Target, the RNA-binding protein KhpA from a Thermoleophilia bacterium: MGERSGQIADYVQYVVEQLVENQDAVNVTEQVEGEDLYVDIEVDQPDRGRVIGKNGRLIRSLRVVVRAAAGRDGSTAHVELVEDDDEPAAQGGDETPAADEAAASEA

Starting design, a 75-residue minibinder: GPSPEERREAEELFAEFDRLQDRFERKIERRGFGVEAAVRLLAFVLKVNKYADYGEPEALEALRDNVEELREAAR

The two are predicted to dock like this:
């Protein structure tokens, strides 16, 4: 086992930084649990679409690369673009609803 | 923006790309396919997303070329 924890996260960080406008908000973490590798990607809210790509093609391809890299060691990779907004499960949303902006840049 | 014919062609090429991407993903799952091949897929998708509007003449041509390259790589 290599001693460079976070090597895959470093690669993902670099790639995501090439896609976004606000590089300072990019945060990629990597956690190993047994044979599972968890990669979580955070970006500034306006940059989420840039990482997802049209019809999700970009995030799917990024996942393919990460799975290929993890699979060389027999690990199973789980890649997520983390939600940083309010969660409807735990809190009643008392902030101004912004549900109408979510589709504007996609359509 | 793109003409109706250009839009239809782009949609067909994107559908072909989606099928090729699935095939590539299955190859990786079965064999632990090399990272270089996976990076090539990512590079192709990055190009396609830069031309996402495909209203530019160069974008459609690039999409055609990249689908063909992916088709060869997925073999």
């Amino acid at each position: 086992m290599g001693e460079r924890s976070g090597q895959i996260a470093d690669y993902v960080q670099y790639v995501v930084e090439q896609l976004v406008e606000n590089q300072d908000a990019v945060n990629v973490t990597e956690q190993v649990e047994g044979e599972d590798l968890y990669v979580d990607i955070e970006v500034d809210q306006p940059d989420r679409g840039r990482v997802i790509g049209k019809n999700g093609r970009l995030i799917r391809s990024l996942r393919v690369v990460v799975r290929a890299a993890a699979g060389r060691d027999g690990s199973t990779a789980h890649v997520e673009l983390v939600e940083d907004d309010d969660e409807p499960a735990a809190q009643g949303g008392d902030e101004t609803p912004a549900a109408d902006e979510a589709a504007a840049s996609e359509a | 923006g793109p003409s109706p014919e250009e839009r239809r062609e782009a949609e067909e090429l994107f559908a072909e790309f989606d099928r090729l991407q699935d095939r590539f993903e299955r190859k990786i799952e079965r064999r632990g396919f090399g990272v270089e091949a996976a990076v090539r897929l990512l590079a192709f998708v990055l190009k396609v997303n830069k031309y996402a509007d495909y209203g530019e003449p160069e974008a459609l041509e690039a999409l055609r070329d990249n689908v063909e390259e992916l088709r060869e790589a997925a073999r």

The site was a mostly helical face of KhpA, where a nonpolar patch (V15, L19, L58, L62, V64, V65, A68, A69) lay beside S61 and a basic rim (K54, R57, R60, R67). The binder's second helix covered the patch with V35, A38, L41, L42, V45 and L46, while its first helix met the rim with F14, F17 and the acidic D18, D22, E25 and E29. All structures and binding outcomes here were computed, and none was measured in an experiment.

## Mutant 1

Predicted binding with L42E, N49K and A52I worsened greatly. Binder L42 had sat among target V15, S61, L62 and V65, where a glutamate would probably be costly to bury. Binder N49 had hydrogen-bonded to the backbone of target K54, and A52 had rested against that lysine. The mutant could not be placed reliably, and the starting design remained the running best.

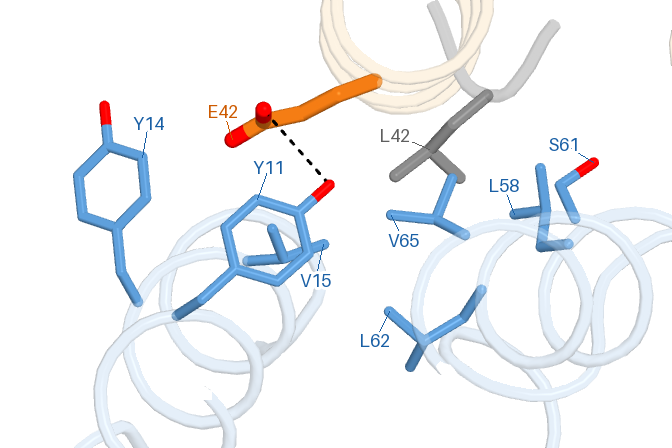
L42E beside target V15, S61, L62 and V65, with the old side chain gray, the new one orange and target residues blue. These views use one predicted model apiece and draw its polar contacts as dashes; some don't hold up in repeat predictions, and the text doesn't count them.

## Mutant 2

The binder was altered by F14Y, I28V and L41Q. Its modelled grip on the target was thereby loosened. Binder F14 had lain against target R57, while I28 and L41 had met target V64 from different helices. Shortening one and making the other polar may have uncovered that valine, though no dependable complex emerged to show it.

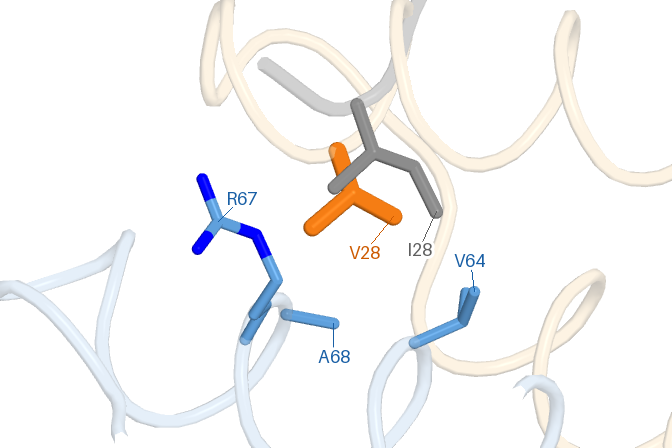
I28V near target V64, R67 and A68.

## Mutant 3

F14R, D22S and E29Q were worth a look, because they severely impaired predicted binding. Binder D22 and E29 had formed salt bridges with target R60 and R67, respectively. Removing both acids while putting an arginine opposite target R57 plausibly left the first helix a poor match for the basic rim. The mutant's position on the target was uncertain.

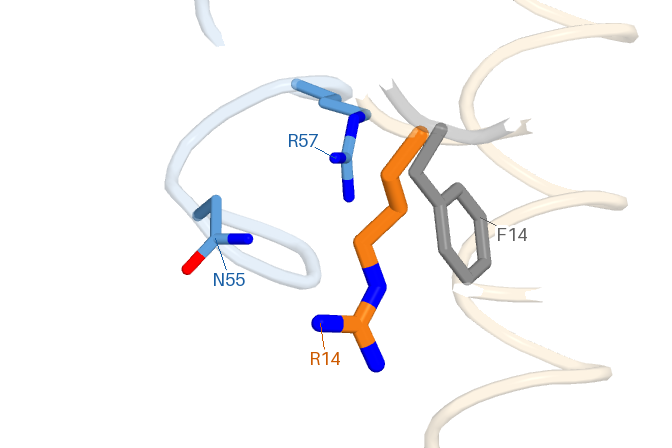
F14R near target N55 and R57, with the mutant laid onto the earlier design's pose.

## Mutant 4

One would have expected the mutant with V39F, V45Q and N49F to bind far more weakly than the running best. Binder V39 had only grazed the target, but V45 had nestled against target R57, L58 and S61. No convincing arrangement was found. Possible causes were a polar glutamine against L58 and a phenylalanine at 49 whose side chain could not hydrogen-bond to the target backbone.

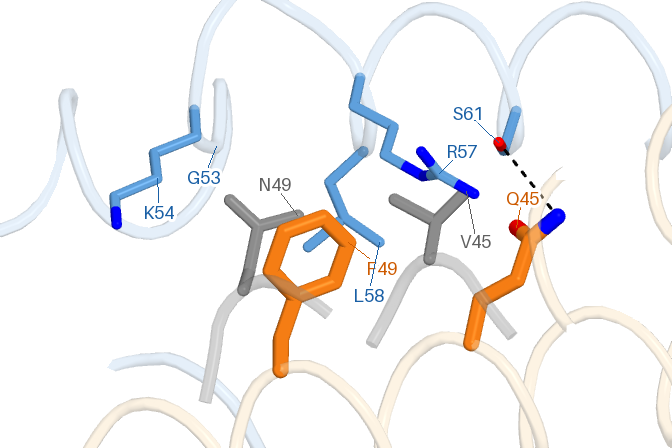
V45Q and N49F with target G53, K54, R57, L58 and S61.

## Mutant 5

Computed binding with F17Y, A38D and L42I fell sharply, and no clear binding mode remained. Binder A38 had fitted against target V64 and V65, an unwelcoming place for aspartate's charge. Isoleucine's branching may also have disturbed the fit at 42, and the effect of adding a hydroxyl to binder F17, beside target R57, could not be separated out.

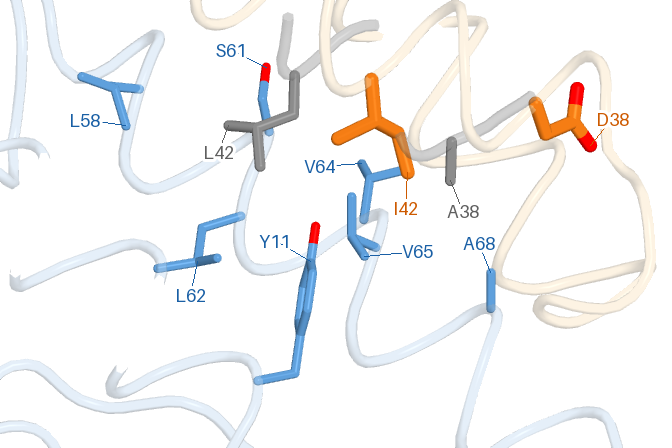
L42I and A38D superimposed on the earlier design's pose, near target S61, L62, V64 and V65.

## Mutant 6

The binder received E29Q, L42W and A52D. Its predicted hold became much weaker, with no trustworthy placement. Tryptophan may have been too large for the space leucine had filled between target V15, L62 and V65. Glutamine at 29 also gave up the charge that had paired with target R67, and any attraction between the new aspartate and target K54 was evidently insufficient.

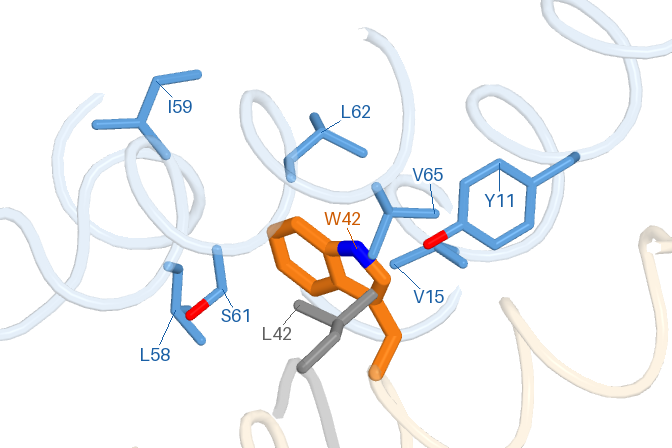
L42W among target Y11, V15, L58, L62 and V65.

## Mutant 7

V39R, F44I and N49Q deserved a look, because they improved predicted binding. Binder Q49 still lay against target L58 but lacked asparagine's hydrogen bond to the K54 backbone. Binder R39 only brushed target Y11 and V65, as valine had, and position 44 made no lasting contact before or after.

Elsewhere, binder L41 gained contact with target S61, while binder Q21 lost its hydrogen bond to that serine and D22 its salt bridge to target R60. These contacts did not explain the gain. All three substitutions were carried forward in the new running best.

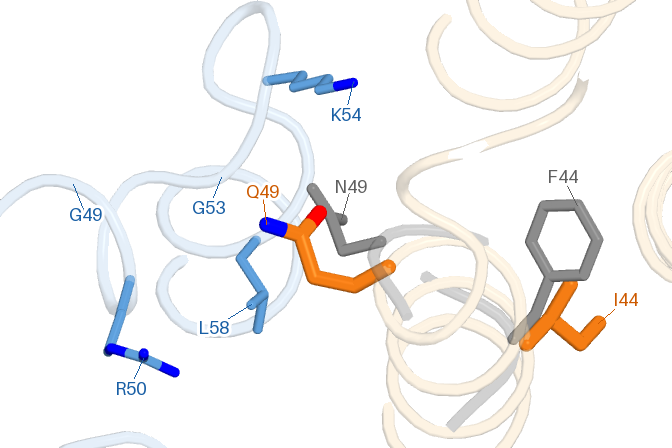
N49Q and F44I with target R50, G53, K54 and L58.

## Mutant 8

With F14L, I28E and V35T, one would have expected much weaker binding than with the running best. Binder I28 had leaned on target V64, whereas glutamate found no stable partner. The more polar T35 only skimmed target A68, A69 and R72, where valine had sat snugly on the alanines. Lost nonpolar contact seemed the likely cause, since binder L14 still met target R57 and D22 regained its bridge to target R60.

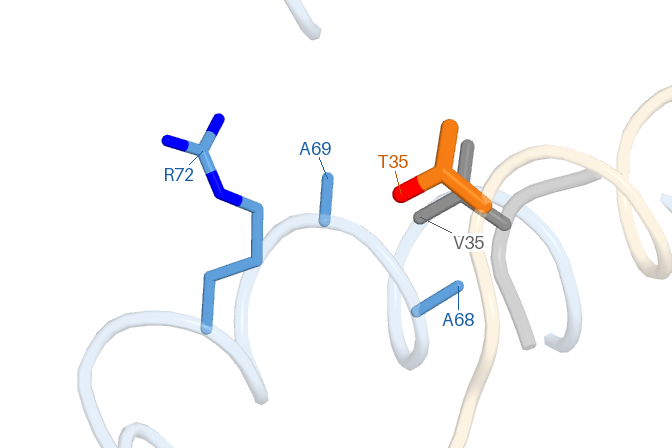
V35T beside target A68, A69 and R72.

## Mutant 9

Modelled binding with F14A, V35G and A38M deteriorated badly, leaving the complex ill defined. The first two substitutions stripped away side chains that had covered target R57, A68 and A69, and glycine tends to destabilize helices. Methionine at 38 may have crowded target V64 and V65, where alanine had allowed a close approach.

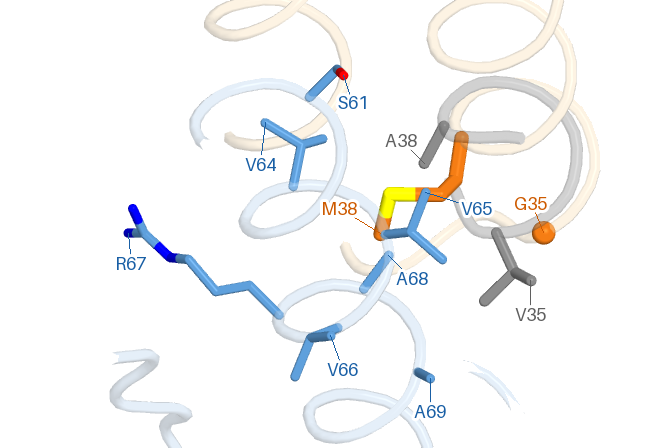
A38M and V35G laid onto the earlier design's pose, near target V64, V65, A68 and A69.

## Mutant 10

The binder was changed by F14V, Q21E and V35S. Its computed grip slackened greatly, and it had no reliable docked position. Binder Q21 had hydrogen-bonded to the backbone of target R57, and a charged glutamate could not have replaced it as a donor. Serine at 35, like threonine and glycine before it, probably offered target A68 and A69 too little nonpolar surface.

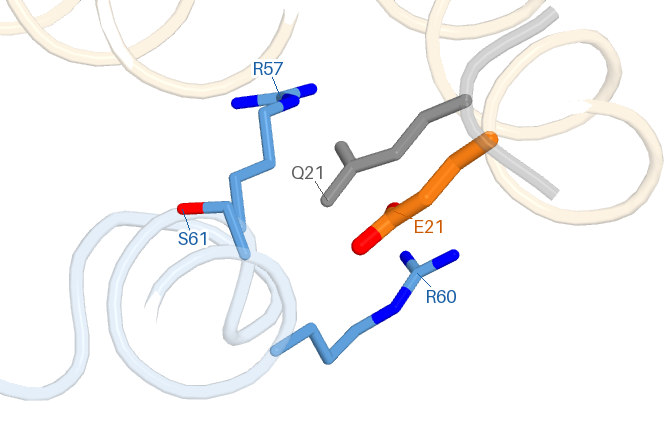
Q21E overlaid on the earlier design's pose, with target R57, R60 and S61.

## Mutant 11

L41V, L46I and G55A merited attention, because they strengthened predicted binding. Binder I46 reached target L19 as well as L58, whereas leucine in the running best had met only L58, and binder R39 now settled against target Y11. The shorter V41 kept only slight contact with target S61, and binder loop position 55 still had no steady partner. Wider coverage of the patch may have supplied the gain. All three substitutions joined the running best.

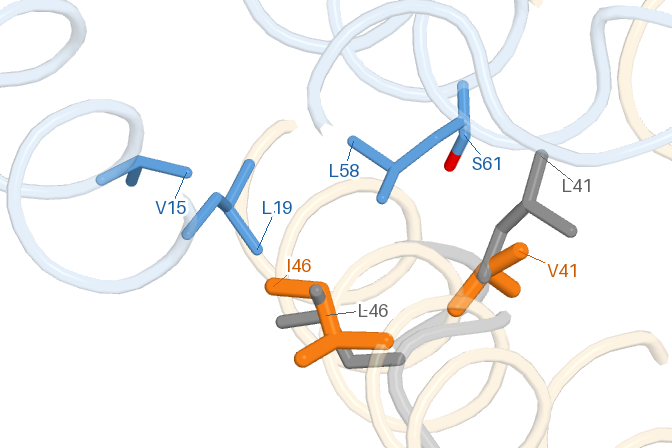
L46I and L41V with target V15, L19, L58 and S61.

## Mutant 12

One would have expected the D18E, F24N and E29K mutant to bind far less tightly than the running best. Of these binder positions, only D18 had then held a steady contact, a salt bridge to target R57 that a longer acid might have shifted. Lysine at 29 may have repelled target R67, and asparagine at 24 may have weakened the binder's own helix. The modelled complex was too uncertain to decide.

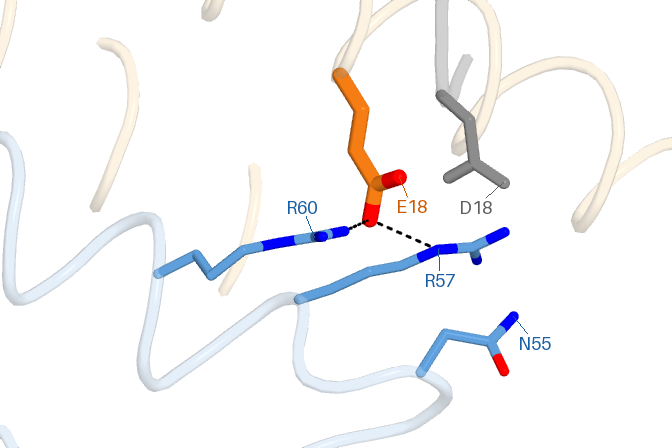
D18E near target N55, R57 and R60.

## Mutant 13

Predicted binding with F14G, F17L and D18F dropped steeply. All three binder residues had engaged target R57, the rings by lying against it and the aspartate through a salt bridge. Replacing them together presumably left that arginine poorly covered and without its countercharge, although the new contacts could not be established.

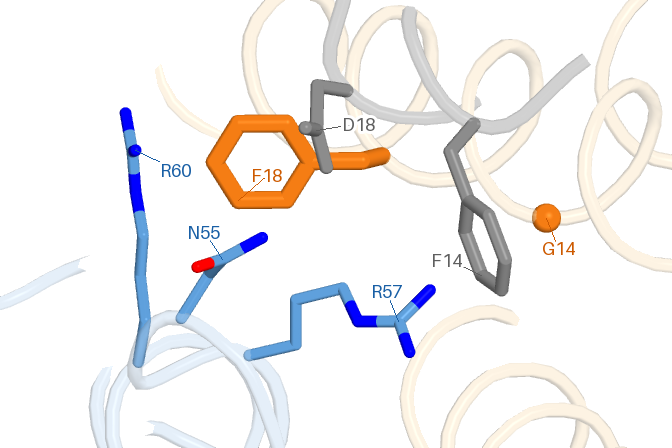
D18F and F14G beside target N55, R57 and R60.

## Mutant 14

The binder was altered by F14E, F33D and L42Y. Its modelled hold loosened despite added contacts. Binder E14 formed salt bridges with target K54 and R57, and binder D18 gained one with target R60. Binder Y42 stayed on the patch, exchanging target Y11 for L58 and adding a backbone hydrogen bond with S61, while loop position 33 remained without a steady contact. The contacts did not account for the loss, though burying a larger, more polar residue at 42 may have carried a cost.

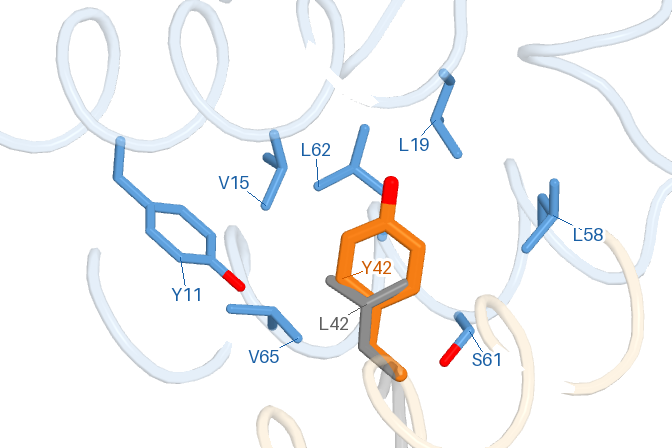
L42Y among target Y11, V15, L58, S61, L62 and V65.

## Mutant 15

F14L, F24Y and F33L were worth examining, because they improved computed binding. Binder L14 only grazed target R57, where phenylalanine had lain closely, and positions 24 and 33 had no persistent target contact in either design. Binder E25 now sat against target S61 and hydrogen-bonded to it, while binder E29 gained contact with target V64 as I28 lost its hold there. The first helix may have reseated slightly, but no single substitution could be credited. All three were kept in the running best.

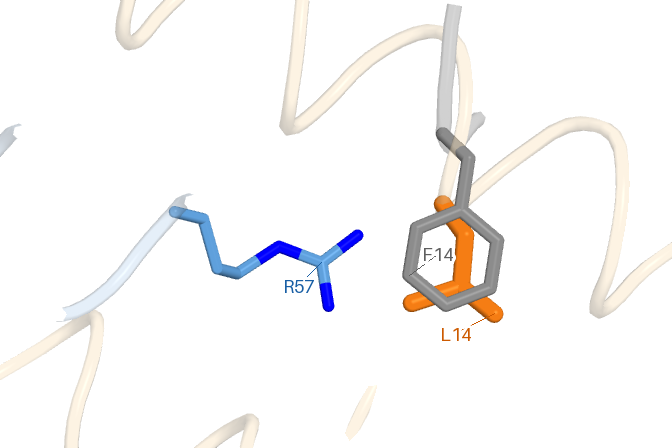
F14L next to target R57.

## Mutant 16

With F17A, E25K and I28L, one would have expected far weaker binding than with the running best. Binder F17 and I28 had by then touched the target only lightly, whereas E25 had engaged target S61 and V64. Reversing that charge near the basic rim was the likeliest cause, but there was no credible bound structure to check.

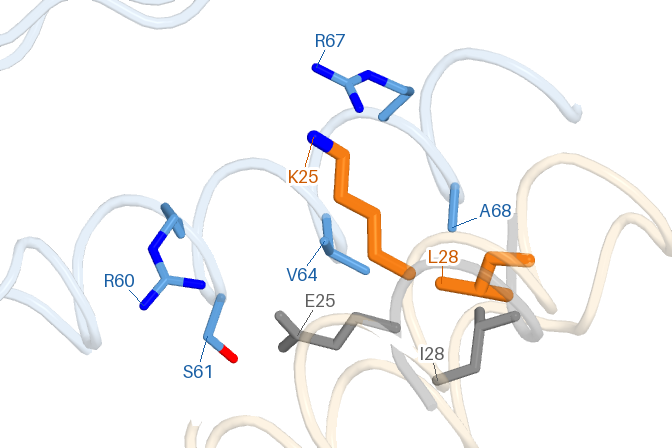
E25K and I28L with target R60, S61, V64 and R67.

## Mutant 17

Predicted binding with D18Q, E25K and V41T worsened greatly, and the binder's placement was unresolved. The reversal at 25 recurred, now with loss of the charge that binder D18 had offered target R57. Binder V41 had scarcely reached target S61. The result again suggested a need for acids on the first helix, although E25K was never tested alone.

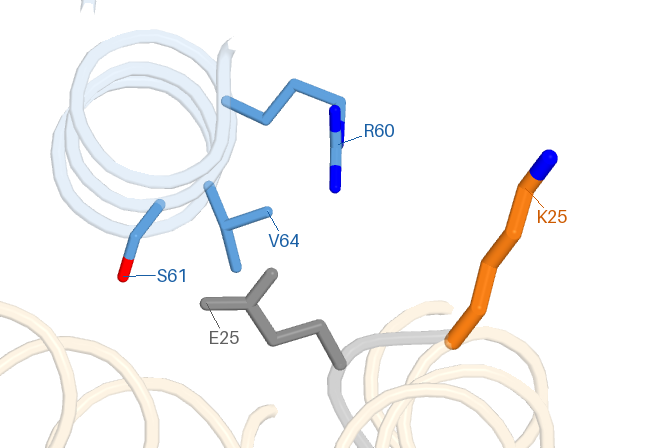
E25K placed on the earlier design's pose, near target R60, S61 and V64.

## The final design and what KhpA wanted

The best design overall was mutant 15: GPSPEERREAEELLAEFDRLQDRYERKIERRGLGVEAARRVLAIVIKVQKYADYAEPEALEALRDNVEELREAAR

It carried F14L, F24Y, F33L, V39R, L41V, F44I, L46I, N49Q and G55A. It was predicted to bind far better than the starting design, with a confidently modelled interface.

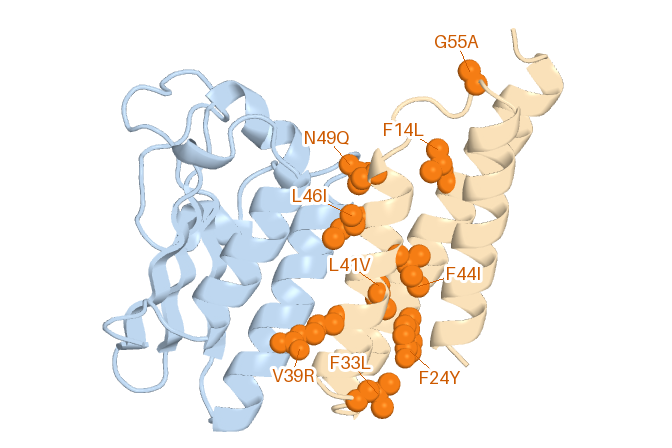
The whole final complex, with the target pale blue, the binder pale orange and side chains that differ from the start as orange spheres.

Substitutions always came in threes, so preferences at single positions remained inferences. On the binder's second helix, the predictions favored modest nonpolar side chains: V35 against target A69, A38 against V64 and V65, L42 among V15, S61, L62 and V65, V45 against R57 and L58, and I46 against L19. Longer polar residues suited the edges, with binder R39 lying on target Y11 and V65, and Q49 covering target G53 and L58 while hydrogen-bonding to R57.

On the first helix, the predictions favored acids and hydrogen-bonding groups: binder D18 paired with target R57, Q21 with the R57 backbone, E25 with S61 and E29 with R67. An aromatic ring at binder position 14 was dispensable, and every predicted gain included a substitution outside the steady interface. The predictions favored avoiding charged or bulky residues at binder positions 38 and 42, glycine or polar residues at 35, a polar residue at 45, and positive charge facing the target's arginines.